User: The target is an Ig-like domain repeat protein from Methanobrevibacter, possibly just one domain of it: MSSNVITVISKIVENSDLVKYYRNDSQYVVRLVNDDGSYAGAGETVTFNINGVFYERTTNESGYAKLNINLQPGDYIITADYGGCKVSNNITVKSVLSANDLTMSYKDGSTFNANLVDGQGNPLANAVITFNINGVFYNRSTNSSGVAKLNINLMSGKYIITSSYNDCNIANTIQIN

The starting design is a 63-residue minibinder: YDDVSGMSPAARLRREMAQLALQVREYKRQGVPPENKANLLRVLKEYGKVSAEARRLYREFAA

Predicted starting complex, target first:
Amino acid sequence: MSSNVITVISKIVENSDLVKYYRNDSQYVVRLVNDDGSYAGAGETVTFNINGVFYERTTNESGYAKLNINLQPGDYIITADYGGCKVSNNITVKSVLSANDLTMSYKDGSTFNANLVDGQGNPLANAVITFNINGVFYNRSTNSSGVAKLNINLMSGKYIITSSYNDCNIANTIQIN
Amino acid sequence: YDDVSGMSPAARLRREMAQLALQVREYKRQGVPPENKANLLRVLKEYGKVSAEARRLYREFAA
């Protein structure tokens, strides 16, 4: 078959959004394509920019360049640059530690609950969570479902509670009516 | 990393200060009820005996 096709080929391909847990080893990955449409070999330099910081990585023999994401929990935009060609993706770093805000009545027996998972999202049992509310620190261990609980016996009002596991810290609101 | 009972006093203070700093930041962002402001300032003053960061947070939060 004789035909003329002009295709504009992006030099950066196979990139996608990344959702990962804080401190796991998931990577943002791109692959490079040469001008002739073949995949790049080893040693090509890609510049990543995320959270205002630049990182250089080189491709492996299959043309993949990869960046470990070790940022605090949050939403980020990463940009990869190769030879002036740029692509962008969303990076979501999820905390391993999470909790819902609590609304309760004074002395109703409610607990504040914190959930803890490992780097794969499985419940992490028998880990110590440190809570701080009203200036006092409390230690509670997670159960088999990864939940640590703190009974709330404060006067009516609005409080900020913090929960901590390793270097992960979260804050929540407790409203006591 | 998960057993605070075996943690050194310095490491425990560092983790406690991280939680207090986050608490100050959230109260400032959301607004602080007067009674909670007074209580947290009292706590920060006590920590200020052993922590320069607590003294800084106290001044920041009191303003």

Where do they meet?

Expert: Binder helices 1 and 2 lie against the target's strands and adjoining loops, around F137, Y159, I160 and T162. Residues numbered above 100 are the target's; the rest are the binder's. Every structure and change in binding here is a model's prediction for that variant, not a measurement. Each step is compared with the template, the best design so far.

User: What does D2H/L20Y do?

Expert: The modelled interface holds about level, so the template stays. H2, in the N-terminal loop, rests on target V128. In helix 1, Y20 keeps leucine's contact with F137 and adds hydrogen bonds to N132 and the G135 backbone. Neighbouring Q19 loses its backbone bonds to the target, which may offset the gains.

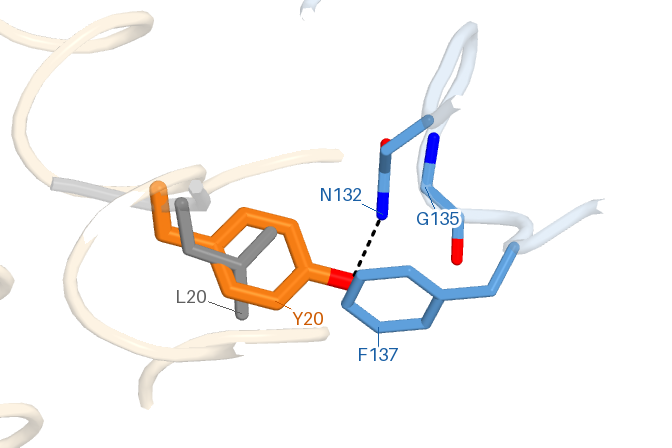
L20Y beside N132, G135 and F137, with the old side chain gray, the new one orange and target residues blue. Each close-up shows one of several predicted models, with close polar atoms joined by dashes; the text counts only contacts that most of the models share.

User: And D2F/Q30W?

Expert: The modelled interface deteriorates, and the pair is dropped. F2 gains contacts with target Y165 and N166, but W30 in helix 1 gives up glutamine's hydrogen bonds to K158 and T173 and hardly reaches the surface.

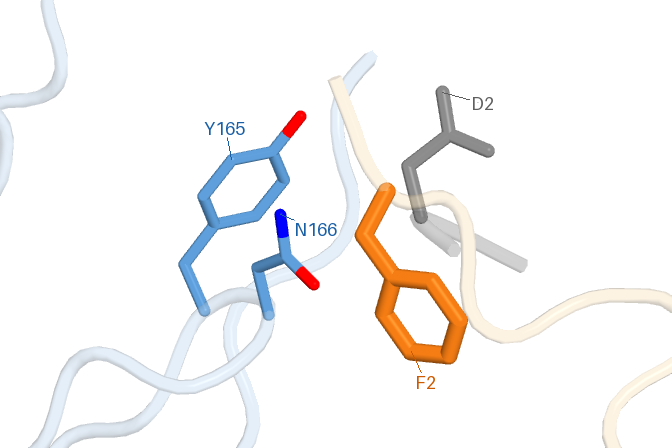
D2F with target Y165 and N166.

User: What about V4A/Q30H?

Expert: There is little change, and neither is kept. Shortening loop residue V4 removes only a glancing contact. H30 also gives up glutamine's bonds but sits against target I160 and T173, while R15 gains a bond to T130. Those Q30 bonds therefore seem replaceable.

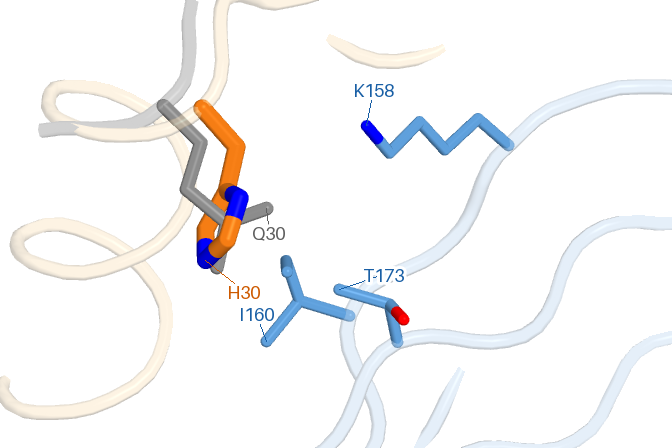
Q30H with target K158, I160 and T173.

User: How does E35R/N36I fare, in helix 2?

Expert: The modelled interface improves, and this becomes the template. Where E35 has no lasting contact, the longer arginine hydrogen-bonds to target Y159 and the S156 backbone. I36 gives up asparagine's bond to the K158 backbone but keeps a nonpolar side chain against Y159. Either mutation could be responsible.

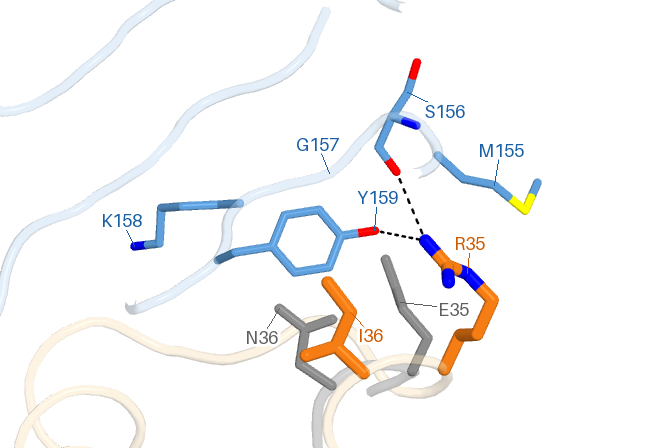
E35R/N36I along target residues M155 to Y159.

User: What happens with R15Y/R35Y?

Expert: The modelled interface deteriorates sharply, with no reliable placement of the binder, so both arginines stay. In the template, R15 in helix 1 only grazes the target, while R35 makes two hydrogen bonds that a rigid tyrosine may be unable to reproduce.

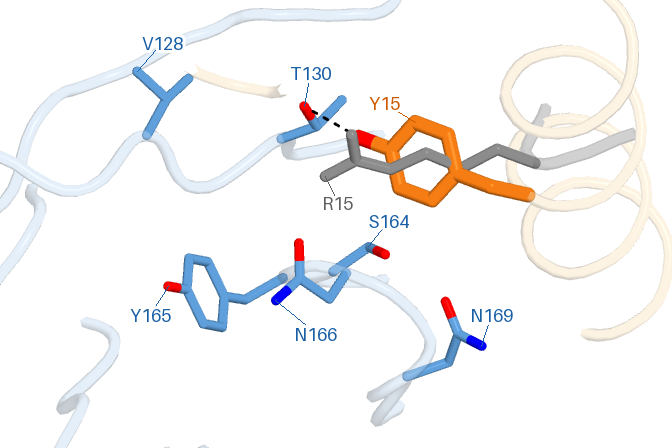
R15Y near target T130, S164, Y165 and N166.

User: And R35E/A54F?

Expert: This pair is discarded because the modelled interface deteriorates. Glutamate cannot donate arginine's hydrogen bonds and merely skims target S156 to K158. Position 54, in helix 3, has no stable target contact either way. Binder Y27 and Y47 also lose contact with Y159 and F137, respectively.

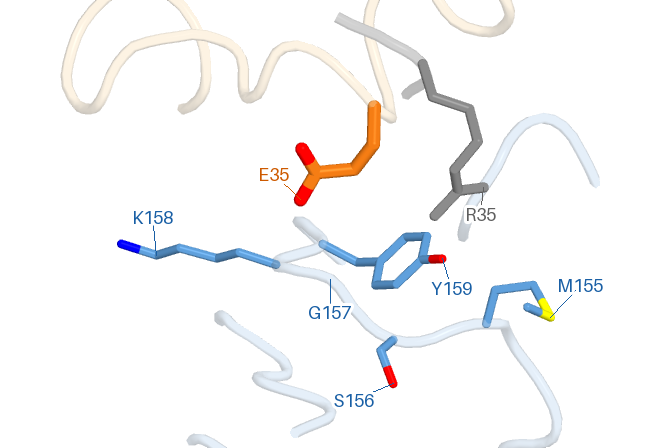
R35E beside target S156, G157, K158 and Y159.

User: What does D3V/R35F give?

Expert: A large deterioration, with no trustworthy pose, so the template stands. Loop residue D3 only brushes target V128 to begin with. Phenylalanine has no side-chain donor to replace R35's bonds, a plausible cause, though the valine may contribute.

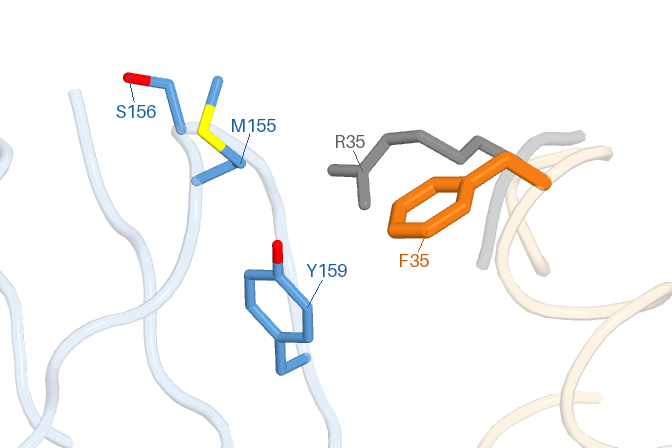
R35F with target M155, S156 and Y159.

User: How about E16I/A18Q, in helix 1?

Expert: The modelled interface deteriorates badly, and neither is retained. I16 lies against target F137 as glutamate does, and Q18 adds a hydrogen bond to N169. Binder Y47 loses F137, but the contacts hardly explain so large a drop.

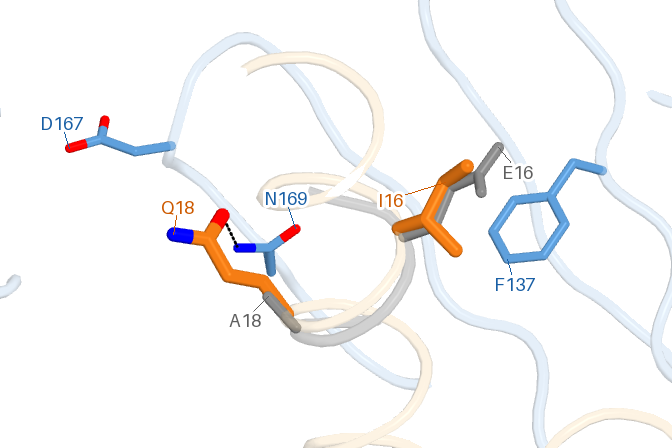
E16I/A18Q with target F137, D167 and N169.

User: What comes of D2N/P33D?

Expert: The modelled interface improves, making this the new template. Unlike aspartate, N2 has an amide that can donate a hydrogen bond; it bonds to the target's V128 backbone and nestles against Y165 and N166. D33, in the loop before helix 2, only grazes G157, while I36 now rests on it. The two mutations' shares cannot be separated.

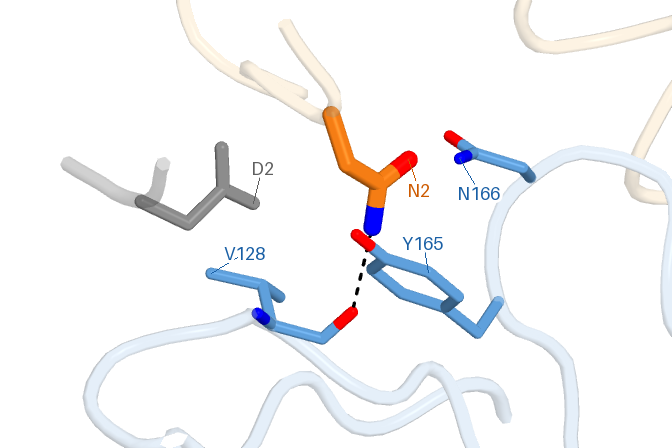
D2N near target V128, Y165 and N166, with the old binder laid onto the new pose.

User: And E26M/I36M?

Expert: The modelled interface deteriorates steeply, so both are rejected. M26 in helix 1 still touches target I160, and M36 still touches G157 and Y159. Only Q30's bond to K158 disappears, which leaves the size of the loss unexplained.

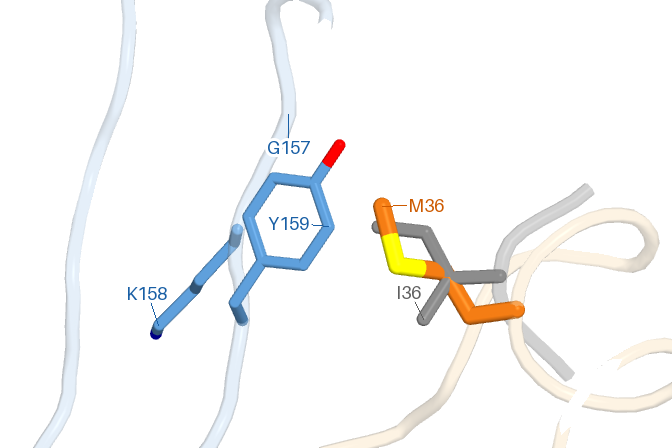
I36M with target G157, K158 and Y159.

User: What does N2F/E26Q do?

Expert: It brings a severe deterioration and no dependable pose; the template is unchanged. Phenylalanine's side chain cannot hydrogen-bond to the target's V128 backbone, and Q26 removes a negative charge beside I160. Either might matter.

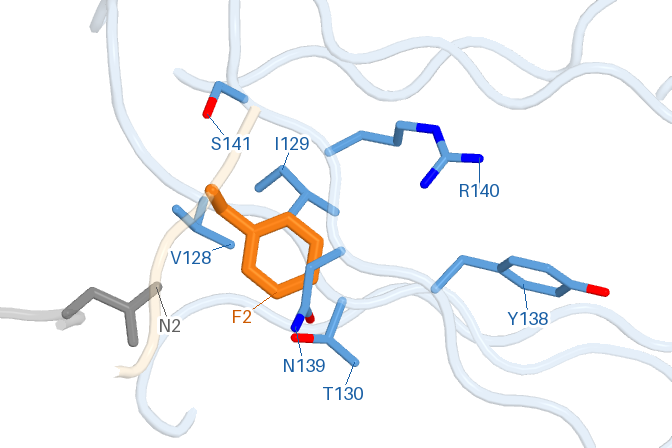
N2F near target V128, T130 and N139, with the variant laid onto the earlier design's pose.

User: What about L22I/E26P?

Expert: The modelled interface deteriorates greatly, the binder has no convincing placement, and the pair is dropped. In the template, L22 fits against target T162, N169, I170 and A171. Isoleucine branches closer to the backbone, and proline removes a backbone hydrogen-bond donor, so both could disturb helix 1.

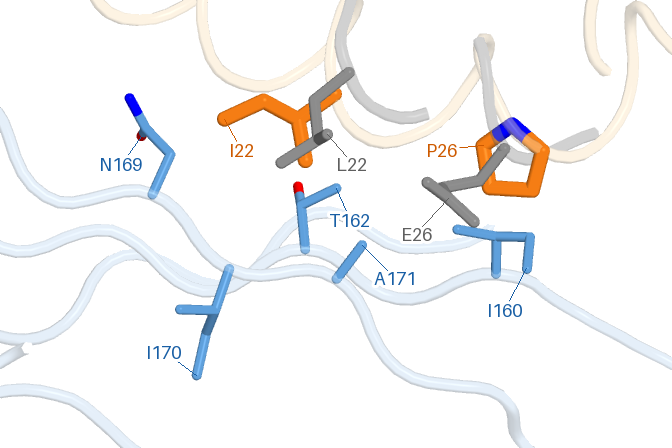
L22I/E26P near target I160, T162 and A171, with the variant laid onto the earlier design's pose.

User: How does R35E/I36L fare?

Expert: The template stays, as the modelled interface deteriorates heavily. E35 loses both of arginine's bonds, and L36 keeps target Y159 but loses G157. Binder N2's bond to V128 and Y27's contact with Y159 also vanish, suggesting that the effects spread beyond helix 2.

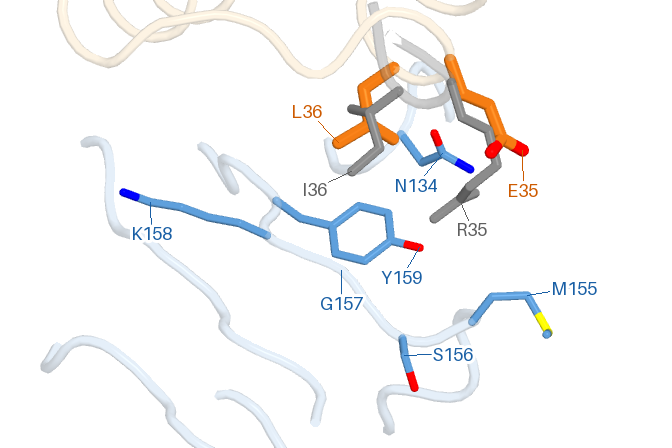
R35E/I36L with target S156, G157, K158 and Y159.

User: And N2D/I36N, restoring two starting residues?

Expert: The modelled interface deteriorates sharply, so neither is carried forward. D2 and N36 both lack stable target contacts. R35 loses its bonds to S156 and Y159 despite being unchanged, which suggests it relies on I36 or N2 to hold it in position.

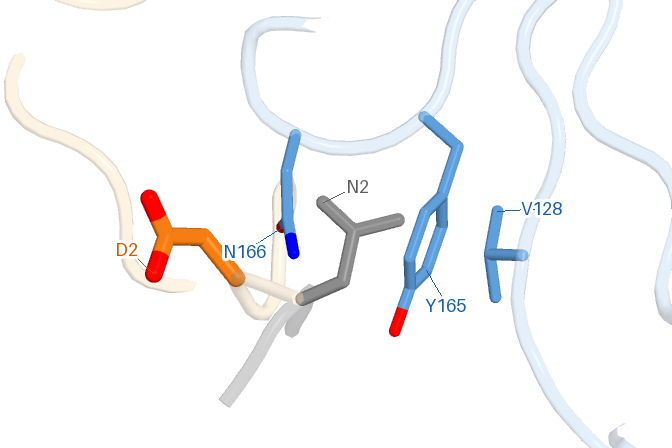
N2D with target V128, Y165 and N166.

User: What happens with E26D/I36L?

Expert: A large deterioration rules them out, and the pose is uncertain. Aspartate keeps the charge but shortens the side chain that meets target I160, while leucine moves the branch that faces G157 and Y159. Shape may matter at either position.

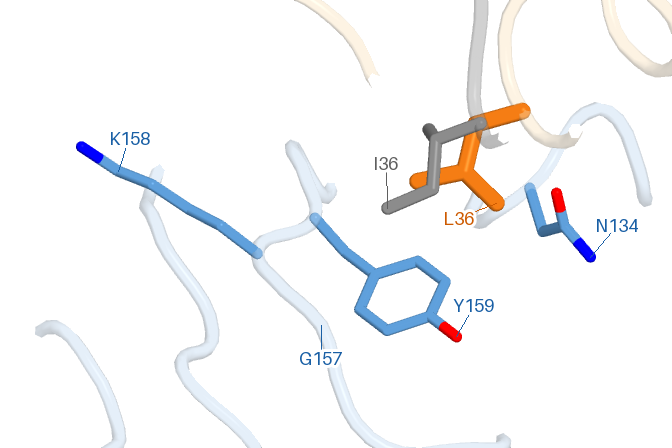
I36L with target N134, G157, K158 and Y159.

User: What about R15K/E16Q?

Expert: The modelled interface is essentially unchanged, and the template stays. K15 hydrogen-bonds to the backbone of target N166, a residue arginine leans on, and Q16 keeps the F137 contact, so a negative charge seems unnecessary there. N2 loses its V128 bond without an overall penalty.

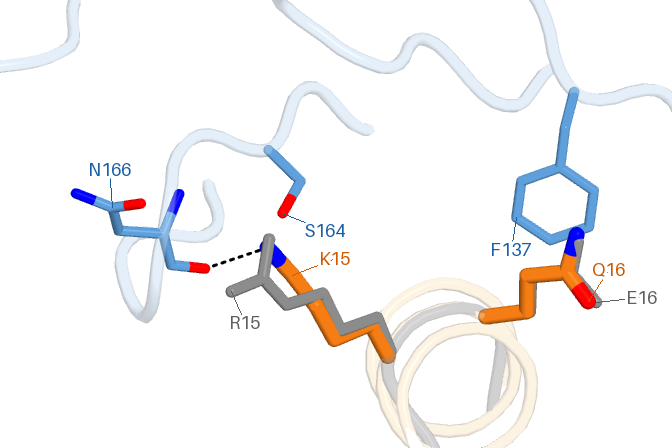
R15K/E16Q with target F137, S164 and N166.

User: And V4H/Q19E?

Expert: The modelled interface deteriorates substantially, and both are discarded. H4 leaves valine's place on target V128 and just brushes N139. E19 bonds to T162 and S164 but loses glutamine's bonds to the T130 and T162 backbones, probably because a carboxylate cannot donate them. Since Q19 loses these harmlessly in D2H/L20Y, placing a charge in the interface or altering V4 may also count.

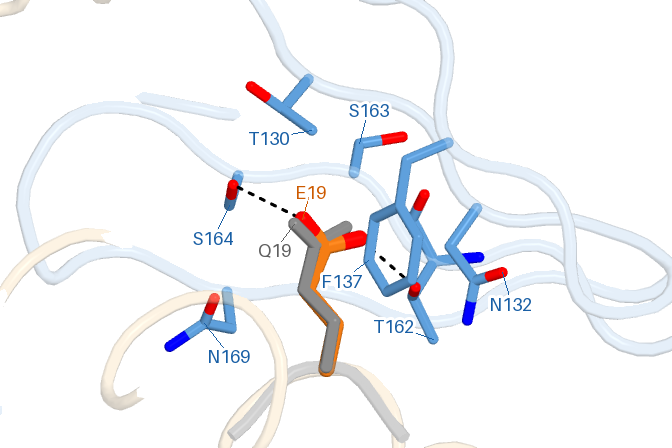
Q19E among target T130, N132, F137, T162 and S164.

User: Which design comes out best, and what does this target want?

Expert: The best carries D2N/P33D/E35R/N36I, with a confidently modelled interface that improves greatly on the start: YNDVSGMSPAARLRREMAQLALQVREYKRQGVDPRIKANLLRVLKEYGKVSAEARRLYREFAA

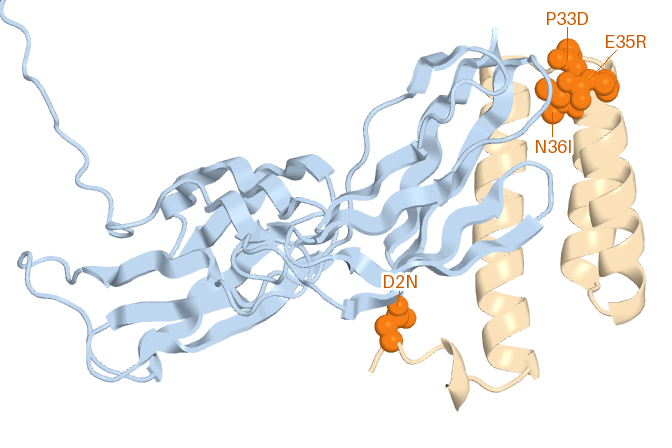
The final complex, with the target pale blue, the binder pale orange and side chains that differ from the start as orange spheres.

The predictions favor a helix 1 that combines hydrogen bonding with close packing: neutral amides at Q19 and Q23 for the target's strand backbones, L22 against T162 and N169 to A171, and Y27 on Y159 and I160. Binder E16, L20 and Y47 surround target F137. At the edges, they favor a long hydrogen-bond donor, R35, for S156 and Y159, a branched nonpolar I36 on G157 and Y159, and a small amide, N2, by V128.

Conservative changes at 15 and 16, tyrosine at 20 and histidine at 30 appear tolerated. The predictions disfavor aromatic or acidic residues at 35, replacing E26 or I36, phenylalanine at 2 and glutamate at 19. Because every mutation comes paired with another, these preferences remain inferences.